Side-chain changes in a minibinder against a bacterial amino acid racemase

The binder covers a largely helical surface of a bacterial amino acid racemase, where aromatic and charged side chains lie beside a loop near the end of the chain. All effects on binding described here, like the structures themselves, come from structure prediction and not from experiment.

Target sequence: MKIIGLLGGTSWPSTPLYYTYLNEMVAQKMGGHHSARIILYSIDYHPIKSRYTQEGGWDEIPDLLGEELKTLDRMGPDCILICNNTLHKAYDLLADKGLPLGAHVVHLVVATAREAQARGYKRLLLMGTKFTMEDGFFVNRLKFFGMNVDVPSEEDRHNIQKMQTEISAGRTDPSFKDRFKTMLSRYEGYDGLVLGCTELPLVITEAETSIPIINTIHAQCAEAIKHAFSSGPIRGVVQ

Starting binder sequence: YEEIVKEHMEAIDLERFARKVKDPVQLQRIENAIYAEGMRLWRKLKREAGGSLSDAESAALFEAVRRAVLRQIARLRALV

The predicted pose of the binder on its target:
Amino acid sequence: MKIIGLLGGTSWPSTPLYYTYLNEMVAQKMGGHHSARIILYSIDYHPIKSRYTQEGGWDEIPDLLGEELKTLDRMGPDCILICNNTLHKAYDLLADKGLPLGAHVVHLVVATAREAQARGYKRLLLMGTKFTMEDGFFVNRLKFFGMNVDVPSEEDRHNIQKMQTEISAGRTDPSFKDRFKTMLSRYEGYDGLVLGCTELPLVITEAETSIPIINTIHAQCAEAIKHAFSSGPIRGVVQ
Amino acid sequence: YEEIVKEHMEAIDLERFARKVKDPVQLQRIENAIYAEGMRLWRKLKREAGGSLSDAESAALFEAVRRAVLRQIARLRALV
């Protein structure tokens, strides 16, 4: 069983889900008291988070992420999971510049695309933060894997962001489930619903929609487990 | 752009990679690397254009790279 590195703290409430899913998957696969081999590097998120909305902040975020990734990579994990949807845009910018990592990065959007392909899904609806739905880093990557991807209407994207902000702050209103149920009833003909942030699964389940859900964290963890149990070497093999 | 994309993607030595495939996980990693190379090429060409592409030209570039990637994936699978 190979070692999985988690770059977490980004934000910290979602990082424990990675630990839980990875250990549950190992326990189910191996039984007994088997657990995942995990290095968790939990960072101080504020320097990165504060730059999302600053003028020029996106010029600096890739370098900040790159330093943290290199620190985790020096600890010797076989693969790395970035425990954040939005930071995969920053990782893609780093990868374009040739960031040298020994570990294999298990890309959240790629793992989501592979899950959709494995289910035979063609047409996806993406919900997440307004940034995730509108920037293109997530949508274009899914399209590149051959998916047909829509985001909600502009009005619905605004309302999703308002609710997501409250949920992420721990202020989940009980009415949010019913509001999402009503909203999702207006979206038909989709094979899958991608929840592109870690907060939406708290208020969107099979009770709120008939659209089959792809949990991006679970998809990323499942992909990491495939690598952790593969027979071949991981580090430095494929770039 | 279509010729540049085709030449770049077809330079990948698929037979060399196909000989290294020993299980489905290795095949998937190689496929994901081909997708990643295509995405990198698309972002590079878009950046080099510096915003001089119309919306239609930008969409055509995306589709040209995507089609070239999918062709290489199909060729890899046929060799394995």

Residues numbered up to 80 are the binder's, and every higher number refers to the target. Each mutant is built from and compared with the current lead, initially the starting design. Its changes carry forward only if it takes the lead.

1. Arg66Asp replaces a helix 4 arginine that rests against the target's Phe144. Computed binding goes down sharply. The mutant has no reliable placement on the target, so its contacts cannot be read. The shorter side chain, the reversed charge or both may be responsible.

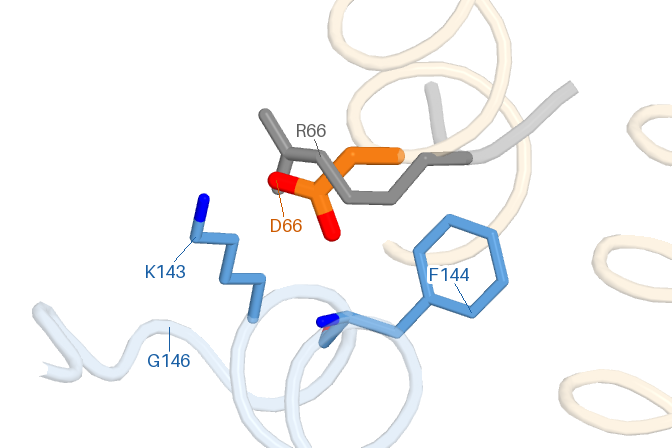
Arg66Asp near target Lys143, Phe144 and Gly146, with the old side chain gray, the new one orange and target residues blue. Only one of the repeated predictions is pictured each time, with dashes for its possible hydrogen bonds; the text counts only contacts that most of the models share.

2. Met39Tyr alters a helix 3 methionine lying against Arg141 and Phe144. Computed binding goes up, and this mutant becomes the current lead. Tyr39 keeps both partners and adds Asn140, while the binder's Arg43 no longer sits close to the similarly charged Arg141. A broad ring probably covers this patch better than a flexible chain.

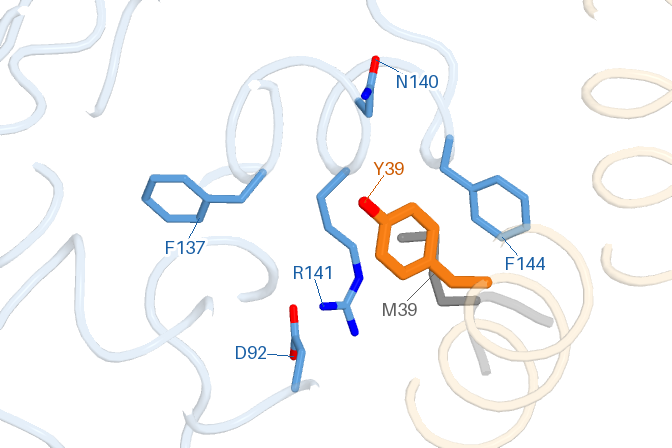
Met39Tyr with target Asn140, Arg141 and Phe144.

3. Asp23Tyr changes a loop residue that hydrogen-bonds to the side chain and backbone of Ser231. Computed binding goes down. Tyrosine merely leans on Ser231, suggesting that packing does not make up for the lost hydrogen bonds.

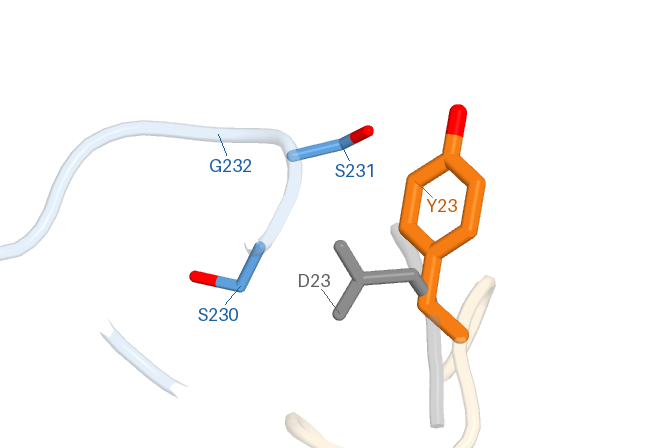
Asp23Tyr beside target Ser230, Ser231 and Gly232.

4. Tyr39Thr exchanges the ring spanning Asn140, Arg141 and Phe144 for a small polar side chain. The change sends computed binding down. Thr39 hydrogen-bonds to Arg141 and still meets Phe144, but Asn140 is out of reach and the binder's Val69 leaves Phe144. Coverage appears to matter more here than an added hydrogen bond.

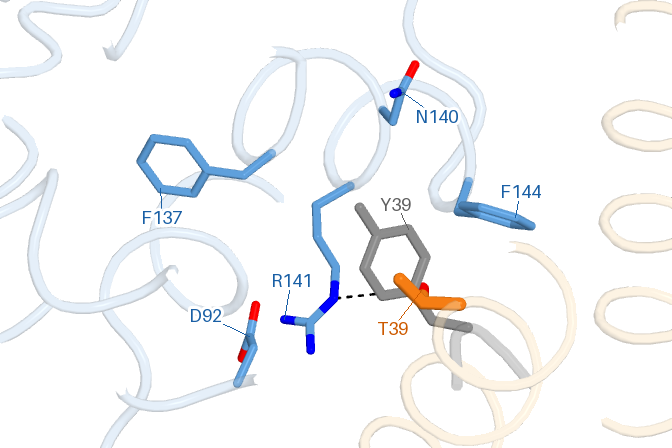
Tyr39Thr with target Asn140, Arg141 and Phe144.

5. Val65Trp enlarges a helix 4 residue in contact with Phe144. Computed binding goes down by a wide margin. Trp65 also touches Phe144, but the binder shifts, and its Gln28 loses Arg114 and Glu223. The indole is probably too bulky for the original arrangement.

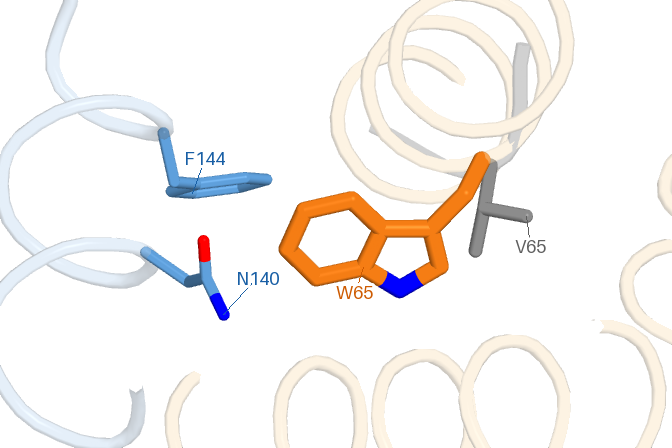
Val65Trp near target Asn140 and Phe144, with the old binder overlaid on the new pose.

6. Phe62Ser replaces a helix 4 ring that sits against Lys143 and Phe144. With serine, computed binding goes down. The new residue makes no lasting contact with the target, so lost nonpolar packing is the likely cause.

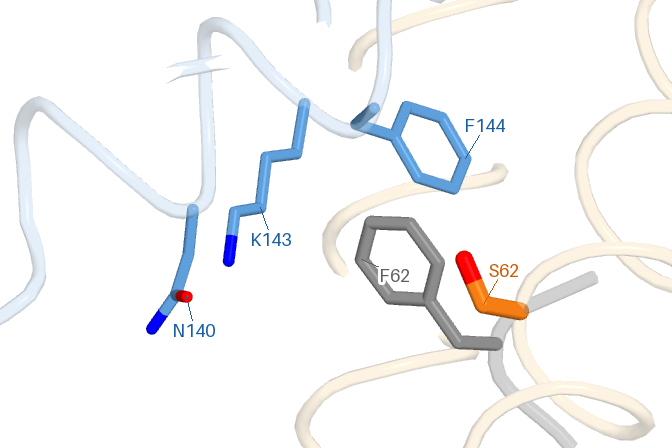
Phe62Ser with target Asn140, Lys143 and Phe144.

7. Arg40Trp changes a helix 3 arginine lying along Asp96. Computed binding goes down. Trp40 reaches both Asp92 and Asp96, but the binder's Arg43 loses its salt bridge to Asp96. This acidic patch seems to suit positive side chains better than a large ring.

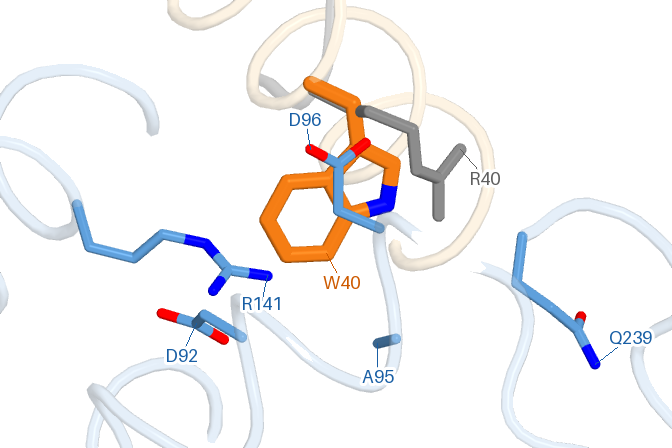
Arg40Trp near target Asp92, Ala95 and Asp96.

8. Gly38Tyr/Trp42Ser/Arg66Glu spans helices 3 and 4, where Gly38 grazes Phe144, Trp42 meets Asn140 and Arg66 rests on Phe144. Computed binding goes down steeply, and no dependable pose emerges. The negative charge at position 66 recalls Arg66Asp, but crowding at 38 or removal of the ring at 42 could also contribute.

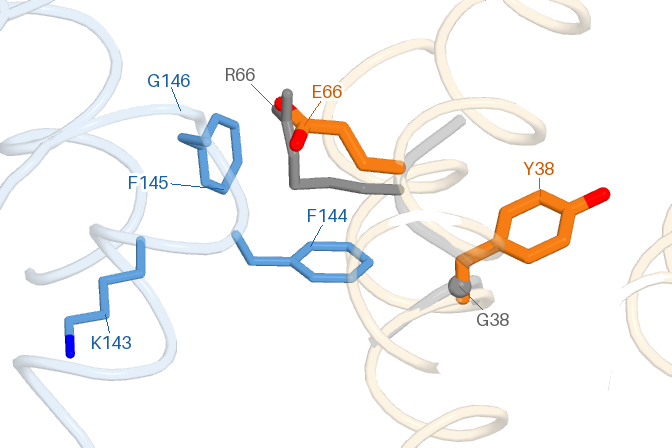
Arg66Glu and Gly38Tyr near target Lys143, Phe144 and Phe145, with the mutant overlaid on the earlier pose.

9. Arg29Glu reverses the charge of a helix 3 residue that touches His104 and His227 and hydrogen-bonds to the Ile234 backbone. Computed binding goes up, making this the current lead. Glu29 stays against His104 and hydrogen-bonds to His227, while the binder's Phe17 gains Ile234 and Val237 and its Lys20 gains Ile234. Removing the long arginine may let the target's loop settle against helix 2.

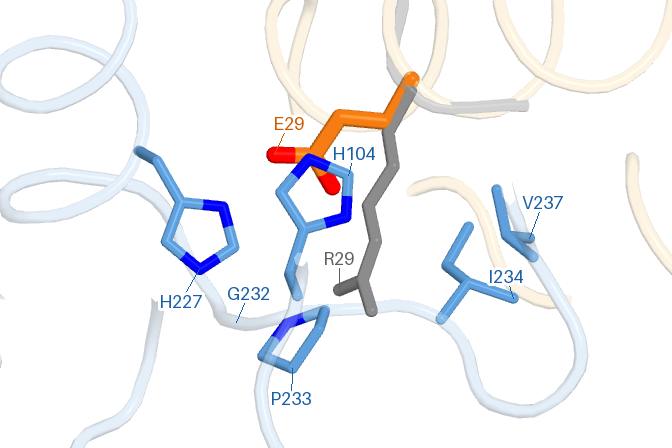
Arg29Glu among target His104, His227, Ile234 and Val237.

10. Asn32Ser shortens a helix 3 residue that contacts Val110 and Gln239 and hydrogen-bonds to Arg114. Here computed binding goes down. Serine retains Arg114 and Gln239 but misses Val110, and the binder's Gln28 loses its hydrogen bond to Glu223. Asparagine's extra reach probably gives a closer fit.

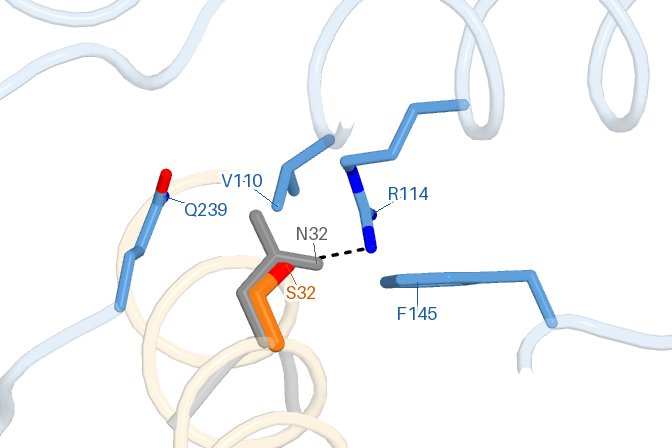
Asn32Ser with target Val110, Arg114 and Gln239.

11. Ala33Arg/Arg40Ile/Arg43Glu alters helix 3, where Ala33 touches Val237, Arg40 lies along Asp96 and Arg43 forms a salt bridge with it. Together the changes bring computed binding down. Arg33 hydrogen-bonds to the Val238 backbone and Ile40 still meets Asp96, but Glu43 finds no stable partner. The missing salt bridge is a plausible cause, though its effect is not isolated.

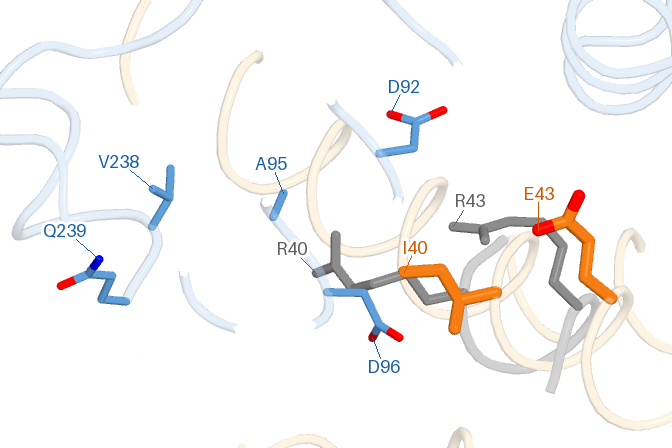
Arg40Ile and Arg43Glu near target Asp92, Ala95 and Asp96.

12. Glu31Gln substitutes an amide for the helix 3 carboxylate that pairs with Arg114. Computed binding goes far down. Gln31 holds no consistent contact, and Arg114 pairs with the binder's Glu29 instead. Since glutamine is nearly the same size as glutamate, the negative charge at this particular position is probably what counts.

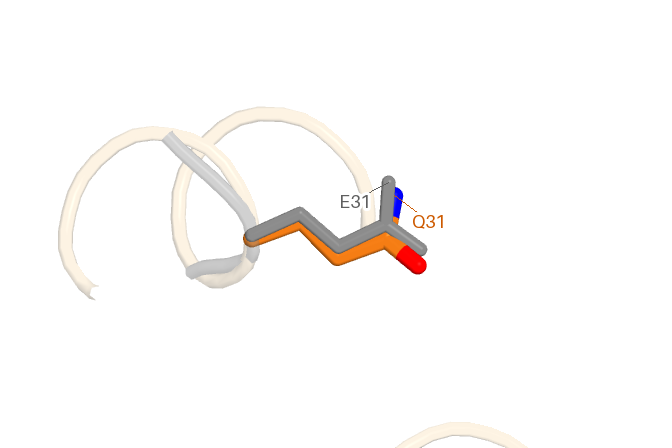
Glu31Gln, with the old binder overlaid on the new pose.

13. Phe17Leu/Glu29Ile/Val65Asn involves helices 2, 3 and 4. Phe17 lies on Ile234 and Val237, Glu29 engages His104 and His227, and Val65 touches Phe144. Computed binding goes up, and all three changes enter the current lead. Leu17 meets Val238, Ile29 nestles among His104, His227, Ile234 and Val237, and Asn65 keeps Phe144. The binder's Arg16 and Lys20 gain hydrogen bonds to the backbone of the target's terminal loop. A better fit to that loop may explain the gain, but no single change can be credited.

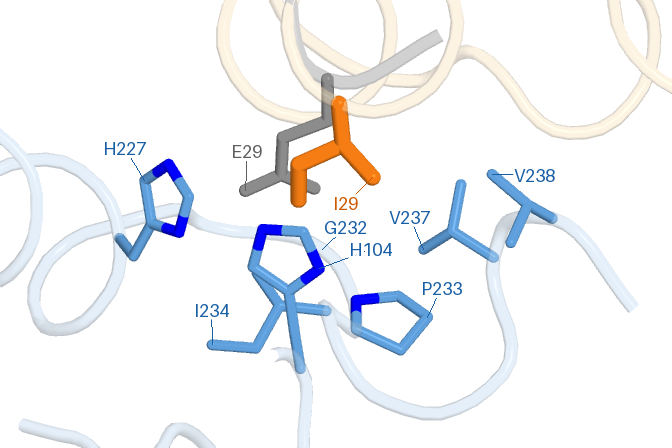
Glu29Ile among target His104, His227, Ile234 and Val237.

14. Arg66Ser puts a small neutral residue in place of the arginine against Phe144. Computed binding goes down. Ser66 only brushes the ring, which suggests that side-chain length matters here and that negative charge added to the larger loss with aspartate.

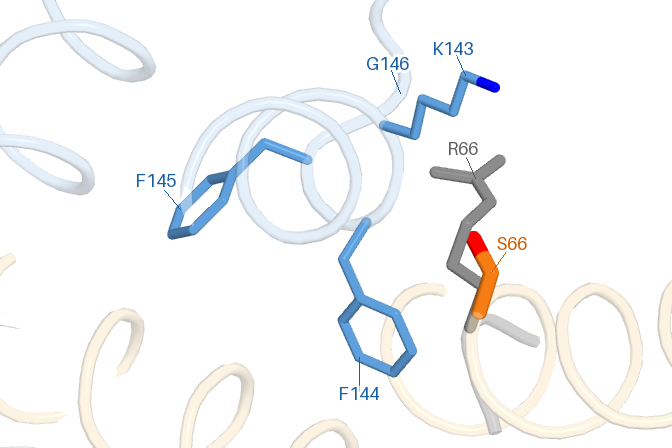
Arg66Ser near target Lys143, Phe144 and Phe145.

15. Tyr39Phe removes the hydroxyl from the ring that covers Asn140, Arg141 and Phe144. Computed binding is essentially unchanged, and the current lead keeps tyrosine. Phe39 contacts the same residues, so the ring rather than the hydroxyl appears to supply the benefit.

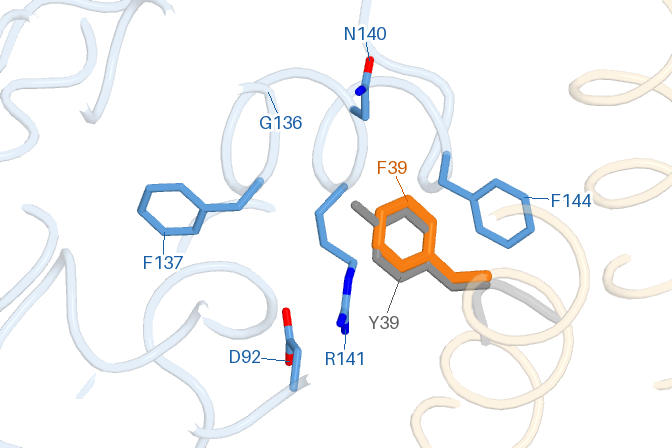
Tyr39Phe with target Asn140, Arg141 and Phe144.

16. Ala33Gly/Ser52Ala/Arg77Lys changes a helix 3 alanine touching Val238, a loop serine with no regular target partner, and a helix 4 arginine near the similarly charged Arg114. Computed binding stays about level, and the changes are not kept. Gly33 scarcely reaches Val238, and neither Ala52 nor Lys77 holds a contact. Each effect may be small, or reduced repulsion may offset lost packing.

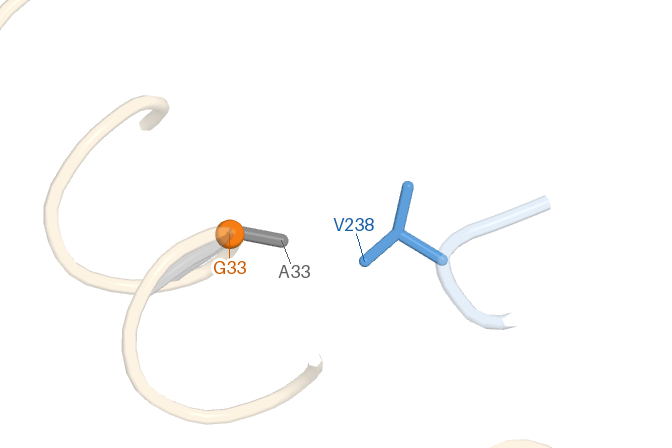
Ala33Gly beside target Val238.

Mutant 13 is the best design overall. It differs from the start by Phe17Leu/Arg29Ile/Met39Tyr/Val65Asn, its computed binding is far higher, and its interface is predicted with confidence.

Final binder sequence: YEEIVKEHMEAIDLERLARKVKDPVQLQIIENAIYAEGYRLWRKLKREAGGSLSDAESAALFEANRRAVLRQIARLRALV

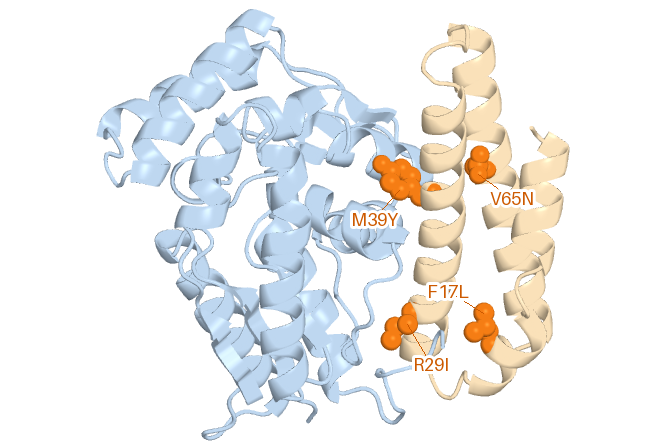
The final complex, with the target pale blue, the binder pale orange and side chains that differ from the start as orange spheres.

The predictions favor a binder that surrounds the target's Phe144 from helices 3 and 4. This calls for an aromatic ring at position 39, either tyrosine or phenylalanine, along with the ring of Phe62 and the long side chain of Arg66. Position 65 is best kept compact, as valine or asparagine. The favored polar anchors are negatively charged Glu31 against Arg114, Asn32 reaching Val110 and Arg114, Asp23 hydrogen-bonding to Ser231, and probably Arg40 and Arg43 facing Asp96. Toward the target's terminal loop, the predictions prefer a residue shorter than arginine at 29, with nonpolar Ile29 and Leu17 supported only as part of a combined change.

The changes most worth avoiding, judged by predicted binding, are an acidic residue at 66, a bulky ring at 65 and loss of the charge at 31. Small side chains at 32, 39, 62 or 66 and large rings at 23 or 40 are also disfavored.